# Nanobody substitutions against KhpA

The target was the bacterial RNA-binding protein KhpA.

Target sequence: MKDLLYAIAAGLVEDKSAINITEDEPDEEGVIVFHLNVAPDDMGRVIGKQGRIAKALRTIMRAGAAKKDQKVSVTIE

Starting nanobody, numbered sequentially along the chain: QLQLVESGGGLVQAGGSMRLSCAASRNVDDDTVGWHRQAPGKQRELVAKIRDEKIFYADSVKGRFTISRDNTKNTVYLQMNSLKVEDTAVYYCAAIDEPLGLSYWGQGTQVTVSS

Predicted complex (target, then binder):
Amino acid sequence: MKDLLYAIAAGLVEDKSAINITEDEPDEEGVIVFHLNVAPDDMGRVIGKQGRIAKALRTIMRAGAAKKDQKVSVTIE
Amino acid sequence: QLQLVESGGGLVQAGGSMRLSCAASRNVDDDTVGWHRQAPGKQRELVAKIRDEKIFYADSVKGRFTISRDNTKNTVYLQMNSLKVEDTAVYYCAAIDEPLGLSYWGQGTQVTVSS
């Protein structure tokens, strides 16, 4: 799932070298939270107008995880 | 916008206790609020989080740390007991705006546990 998040972020940002992804230990419900950090100038590209890109990114990640019987969430910082 | 301010850190001897506070600039009842820590040379790691009535603790702190909140003060606490030298880290408060998936972070508070 980490590689998928990187691939999505890399398609959105101008500065791929600033992409940083960390993941938390699974919680009691088995949810793994991924923390996506990008360059400040790229935040708007990842969030999108009215948050539409961020919501689509989170939906893609949930759908990909569901195919593997995994639960994930993405936060953007 | 959401601002988070941590307080309560400092120096403590091993076996001691310390309480961290995280004051939020708005109500965070609907957010996931938690504590992360970063020790020198290590990656930031989740310590504890709370959303509604669901609480999670990292294995390394279970039974020693307690997360709680006071919604009338928009404040989340981390009570740390039986502190160990390996608990030495900068502790960060974080909140996640779940609909948008945006996370907000405080500046951190240093906790130093001496033997």

All structures and binding effects here were predicted, and experiments might show otherwise.

Round 1. With tyrosine in place of the binder's Phe56, asparagine in place of Ala58 and isoleucine in place of Gly101, predicted binding came out far weaker than for the starting baseline. In CDR2, Phe56 had rested against the target's acidic loop from Glu25 to Glu28, which Ala58 only grazed. In CDR3, Gly101 had shared a backbone hydrogen bond with target Ile76. The variant could not be placed reliably, and no single substitution could be blamed.

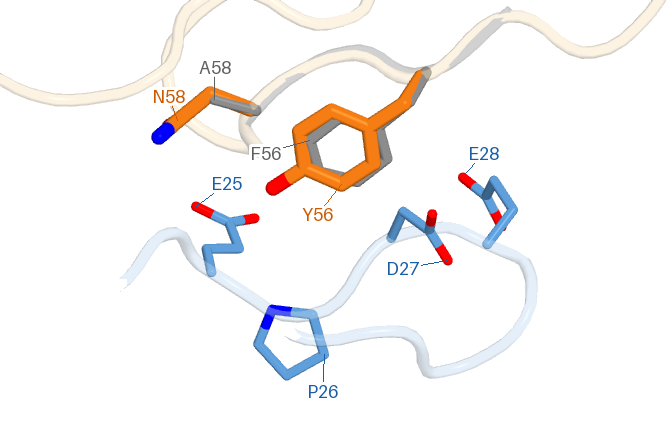
Tyr56 and Asn58 overlaid on the baseline pose near target Glu25 to Glu28, with old side chains gray, new ones orange and target residues blue. Dashes in these pictures mark polar contacts in a single prediction; only those that persist from model to model count as bonds in the text.

Round 2. When aspartate was introduced in place of Lys54 and alanine in place of Gly101, modelled binding weakened sharply. Lys54, in CDR2, had formed a salt bridge with target Glu29, which aspartate would probably repel. Alanine may also have crowded the backbone pairing, but no dependable structure emerged to show either effect.

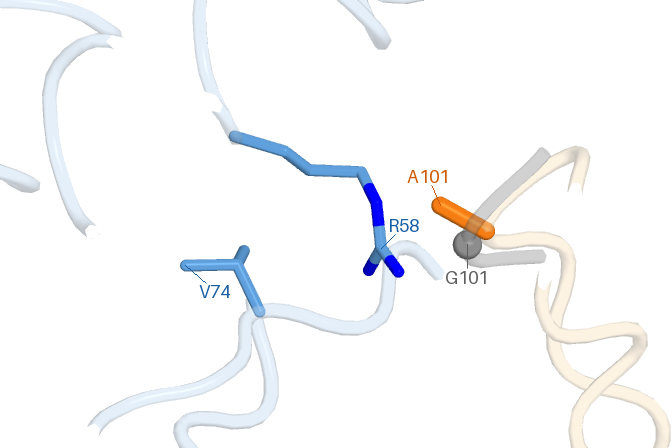
Ala101 overlaid on the baseline pose near target Arg58 and Val74.

Round 3. Against the target, the form with glycine in place of Lys54 was predicted to perform far worse than the baseline. This lone substitution removed the charge that had paired with target Glu29 and left the binding mode uncertain. That suggested the salt bridge mattered, though added loop flexibility could have contributed.

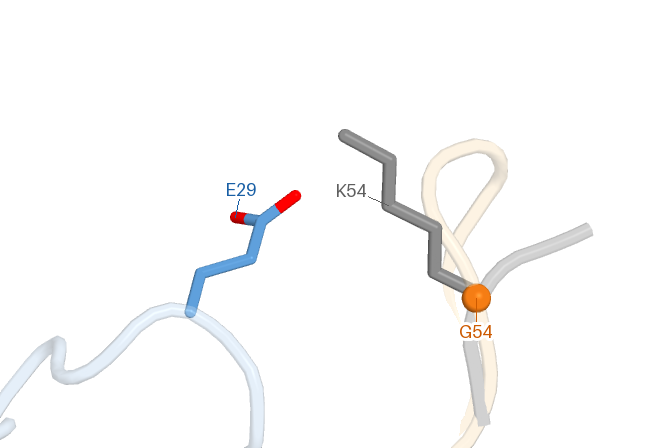
Gly54 overlaid on the baseline pose near target Glu29.

Round 4. For glutamate in place of Lys49, threonine in place of Glu98 and aspartate in place of Ser103, the predicted direction of binding was steeply downward. Lys49 and Glu98 had made salt bridges with target Asp27 and Arg58 respectively, while Ser103 had hydrogen-bonded to target Ile76. No reliable complex emerged, possibly because two new carboxylates faced an acidic surface.

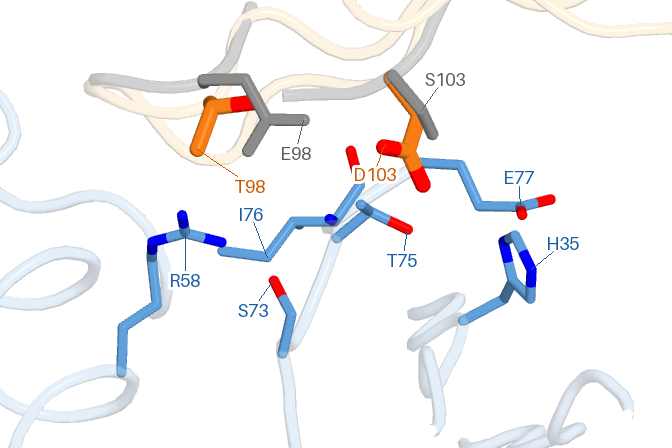
Thr98 and Asp103 overlaid on the baseline pose near target Arg58, Ile76 and Glu77.

Round 5. In silico, glycine in place of Ala58 and threonine in place of Pro99 raised affinity. Both positions stayed peripheral: Gly58 still brushed target Glu25, and Thr99 kept proline's faint contact with target Lys55 but not Arg58. Nearby, the binder's Gly101 and Ser103 gained hydrogen bonds to target Thr75. Removing the rigid proline may have let CDR3 settle, although neither substitution was tested alone. Both entered the baseline.

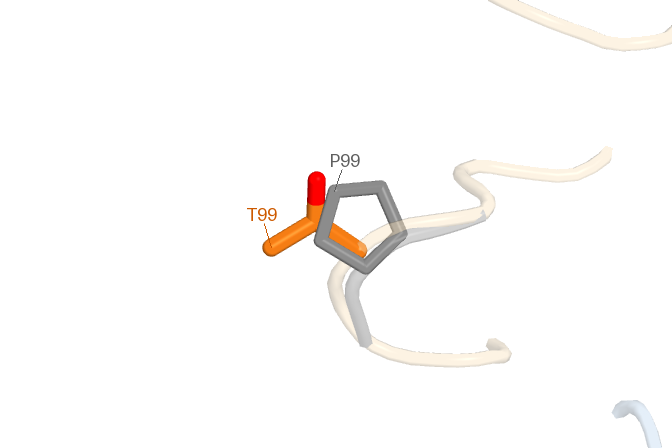
Threonine in place of Pro99, with no target residue close enough to draw.

Round 6. With serine in place of Phe56, aspartate in place of Gly101 and methionine in place of Ser103, computed binding came out much weaker than for the baseline. The variant lacked both the ring that had lain against target Glu25 and Asp27 and the hydroxyl that had bonded to target Thr75 and Ile76. Its own contacts could not be established.

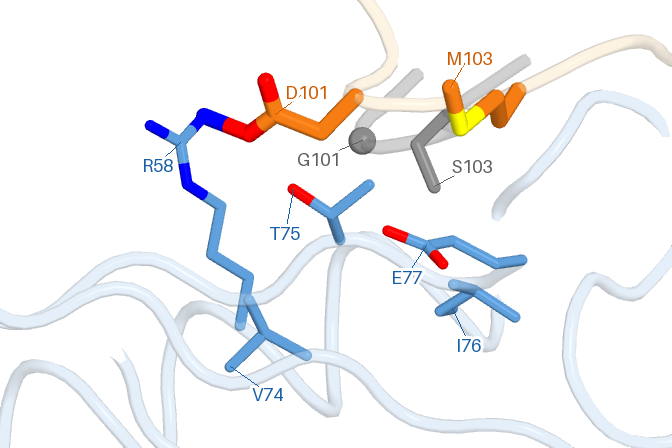
Asp101 and Met103 near target Arg58 and Val74 to Glu77.

Round 7. When asparagine was introduced in place of Asp29, arginine in place of Lys54 and isoleucine in place of Leu102, predicted binding improved. Binder position 29, in CDR1, had no lasting contact either way, and Arg54 preserved the salt bridge to target Glu29. Ile102 kept the hydrophobic contact with target Ile47 but not Ile76, and Glu98 lost its backbone hydrogen bond to target Arg58. These contacts did not explain the gain. All three substitutions were carried forward.

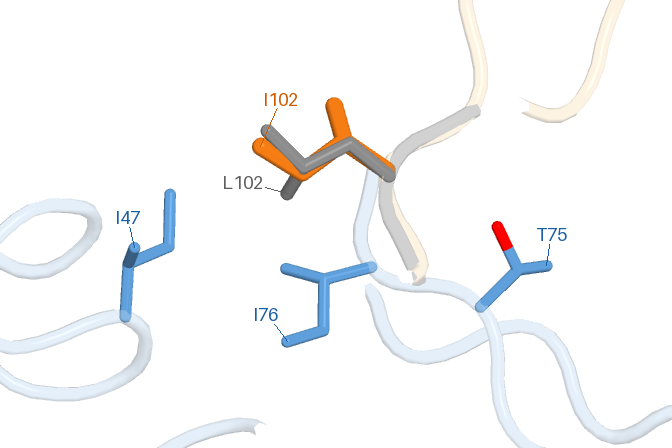
Isoleucine in place of Leu102 near target Ile47, Thr75 and Ile76.

Round 8. Against the target, the form with tyrosine in place of Asp31 performed better in the prediction and became the baseline. Neither residue at this CDR1 position touched the target consistently. Elsewhere, the backbone of Asp59 gained a hydrogen bond to target Glu25, and Trp105 lost one to target Glu77. The benefit was presumably indirect, perhaps from carrying less negative charge toward an acidic site.

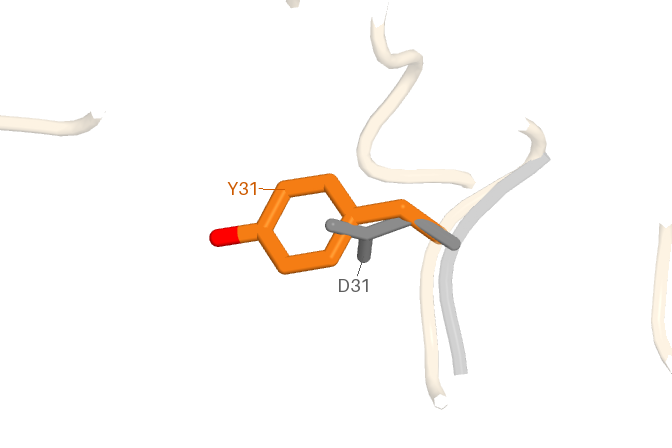
Tyrosine in place of Asp31, with no target residue close enough to draw.

Round 9. For aspartate in place of Arg54 and arginine in place of both Phe56 and Glu98, modelled binding moved sharply downward. The baseline had used these positions for the salt bridge to target Glu29, packing on the acidic loop and a backbone hydrogen bond, present once more, to target Arg58. No trustworthy pose remained, and like-charge repulsion at binder positions 54 and 98 was one plausible cause.

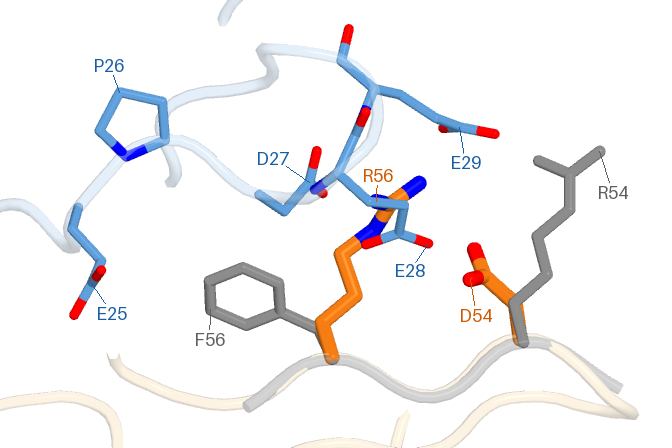
Asp54 and Arg56 overlaid on the baseline pose near target Glu25 to Glu29.

Round 10. In silico, isoleucine in place of Asn29, histidine in place of Glu98 and leucine in place of Ile102 greatly lowered affinity. Asn29 had made no stable contact, whereas Glu98 had met target Arg58 and Ile102 target Ile47. Earlier baselines had accommodated leucine, which cast suspicion on the other two substitutions, but the complex was too uncertain to interpret.

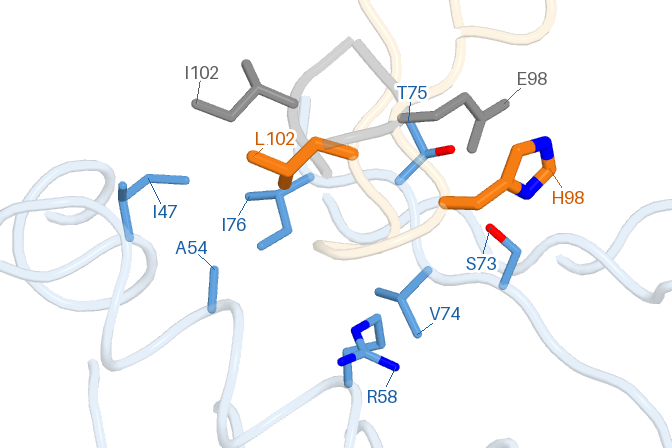
His98 and Leu102 near target Ile47, Arg58 and Ile76.

Round 11. With tyrosine in place of both Arg51 and Phe56, predicted binding came out far weaker than for the baseline. Unlike the arginine, Tyr51 lay against target Asp27 and Glu29, while Tyr56 traded packing on target Glu25 for a hydrogen bond. Glu98 gained a salt bridge with target Arg58, and Asp59 lost its bond to target Glu25. The contacts hardly explained the drop, though removing a positive charge near the acidic loop may have hurt.

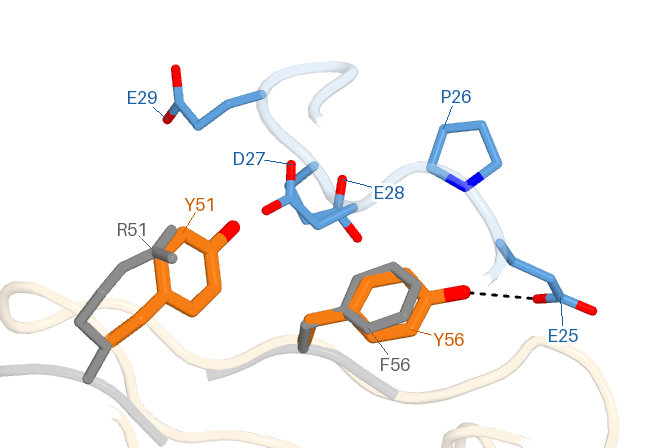
Tyr51 and Tyr56 near target Glu25 to Glu29.

Round 12. When leucine was introduced in place of Ile96 and glycine in place of Ser103, computed binding weakened greatly. Both original CDR3 residues had pressed against target Thr75, and the serine hydroxyl had bonded to that residue and the backbone of target Ile76. Glycine could supply neither side-chain bond, and the variant had no clear placement.

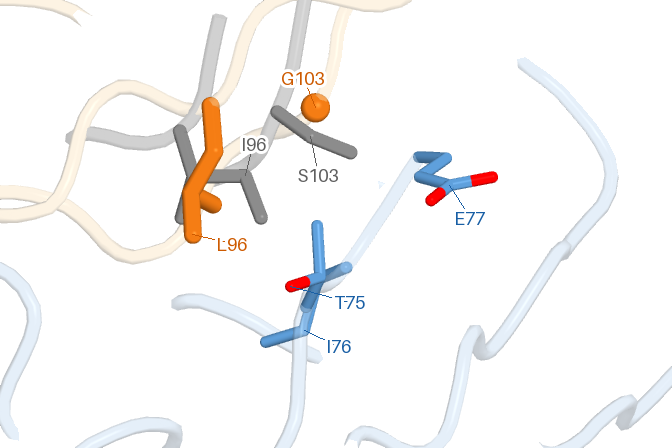
Leu96 and Gly103 near target Thr75, Ile76 and Glu77.

Round 13. Against the target, the form with glutamate in place of Arg51 and aspartate in place of Phe56 was expected to perform far worse than the baseline. Arg51 had no persistent partner, but Phe56 had covered target Glu25, Asp27 and Glu28. Lost packing and repulsion between acids probably accounted for the lack of a credible complex.

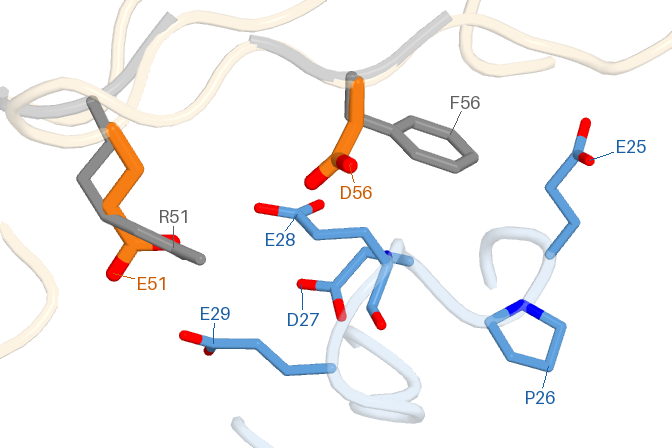
Glu51 and Asp56 overlaid on the baseline pose near target Glu25 to Glu29.

Round 14. For asparagine in place of Phe56, isoleucine in place of Glu98 and tyrosine in place of Gly101, the predicted direction was strongly downward. The substitutions took the ring off the target's acidic loop, removed a charge near target Arg58 and added bulk beside target Thr75 and Ile76. Their effects could not be separated, and the new contacts were unresolved.

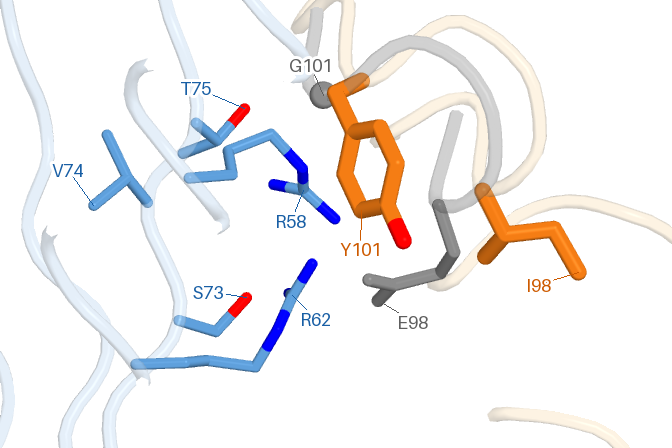
Ile98 and Tyr101 overlaid on the baseline pose near target Arg58, Arg62 and Thr75.

Round 15. In silico, leucine in place of Ile96 lowered affinity by a wide margin. Leucine still sat against target Thr75 and Phe56 gained contact with target Pro26, but the Ser103 side chain lost its hydrogen bond to the backbone of target Ile76. Moving the side-chain branch may have been enough to disturb the fit of CDR3 along the strand.

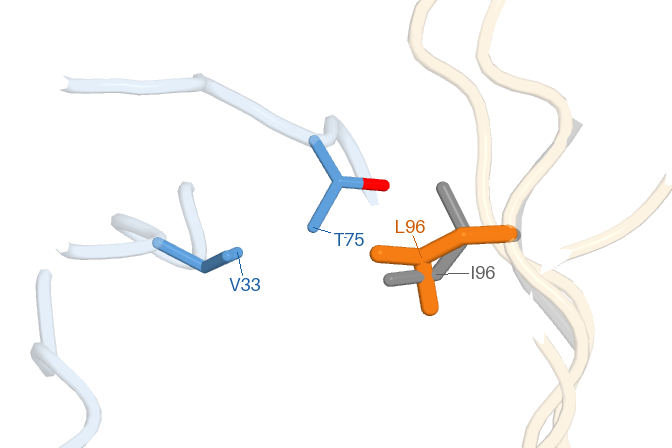
Leucine in place of Ile96 near target Val33 and Thr75.

Round 16. With tyrosine in place of Arg54 and lysine in place of Gly58, modelled binding came out much weaker than for the baseline. Tyrosine could not keep the salt bridge to target Glu29, and lysine added a long side chain where glycine had skimmed target Glu25. The pose was uncertain, but the result fitted a need for positive charge at binder position 54.

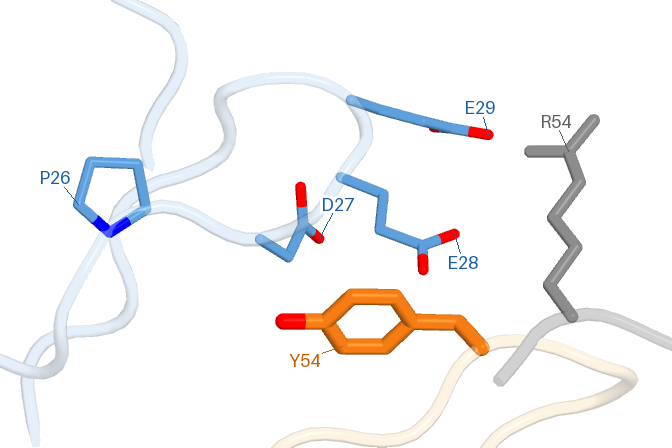
Tyrosine in place of Arg54 near target Pro26 to Glu29.

Round 17. When leucine was introduced in place of Phe56, predicted binding weakened severely. Phenylalanine had spanned target Glu25, Asp27 and Glu28, and this substitution alone left no convincing complex. Hydrophobicity was apparently insufficient without the broad, flat ring.

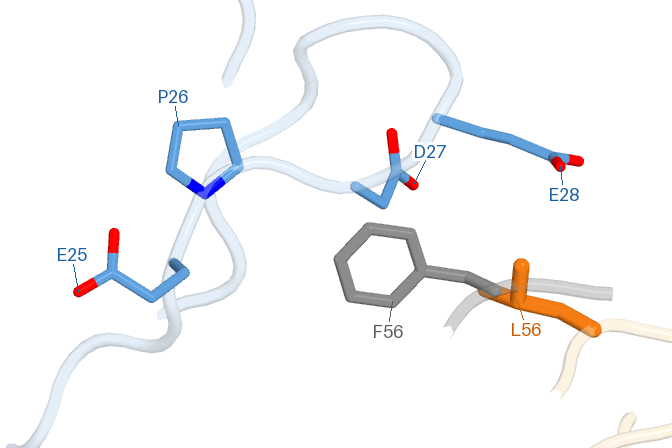
Leucine in place of Phe56 near target Glu25 to Glu28.

Round 18. Against the target, the form with alanine in place of Gly58, aspartate in place of Glu98 and arginine in place of Ile102 was computed to perform far worse than the baseline. Alanine restored a starting residue, and aspartate shortened the side chain near target Arg58. Arginine put a charge where isoleucine had met target Ile47, a likely mismatch, though no firm structure was available.

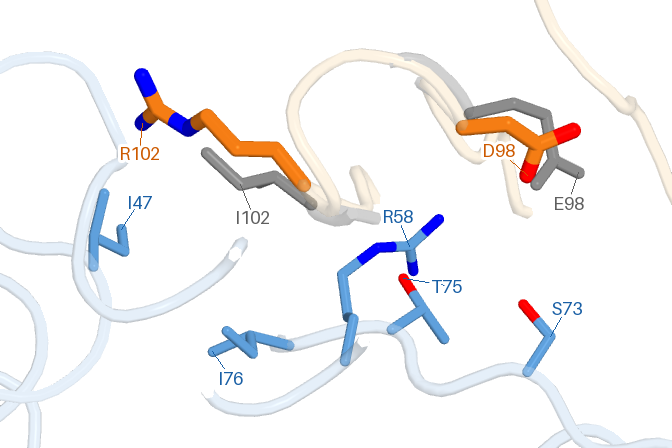
Asp98 and Arg102 overlaid on the baseline pose near target Ile47, Arg58 and Ile76.

Round 19. For valine in place of Gly101 and arginine in place of Ser103, predicted binding moved steeply downward. Both small residues had hydrogen-bonded to target Thr75 and Ile76. The variant could not be positioned with confidence, perhaps because larger side chains kept the backbones apart.

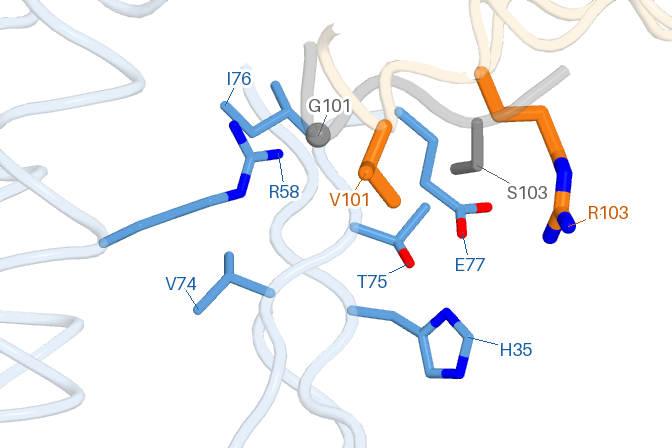
Val101 and Arg103 overlaid on the baseline pose near target His35, Arg58 and Val74 to Glu77.

The best design was that of round 8, carrying Asn29, Tyr31, Arg54, Gly58, Thr99 and Ile102. It was predicted to bind far better than the starting nanobody, with moderate confidence in its interface.

Final sequence: QLQLVESGGGLVQAGGSMRLSCAASRNVNDYTVGWHRQAPGKQRELVAKIRDERIFYGDSVKGRFTISRDNTKNTVYLQMNSLKVEDTAVYYCAAIDETLGISYWGQGTQVTVSS

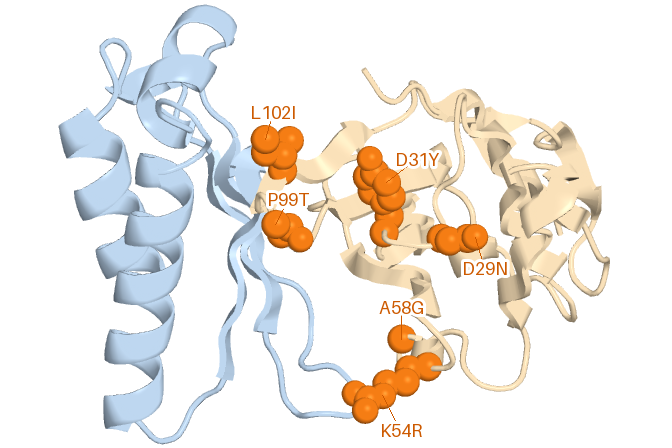
The final complex, with the target pale blue, the binder pale orange and side chains that differ from the start as orange spheres.

The predictions favored a binder that held two parts of KhpA. At the target's acidic loop, they favored positive side chains, Lys49 facing target Asp27 and Arg54 facing target Glu29, together with the plain aromatic ring of Phe56. At the target's terminal strand, they favored small residues, Gly101 and Ser103, hydrogen-bonding to target Thr75 and Ile76. Hydrophobic support came from Ile96 on target Thr75 and Ile102 on target Ile47, while Glu98 reached target Arg58. Framework residues Arg44, Leu46, Asp59 and Trp105 also made contact but were never varied.

Single substitutions argued most directly against losing the side chain at binder position 54 and against leucine at 56 or 96. Combined substitutions suggested also avoiding new acids in CDR2, bulk at 101 or 103, charge at 102 and replacement of Glu98. The predicted gains came from peripheral or conservative changes that left both main contact regions in place.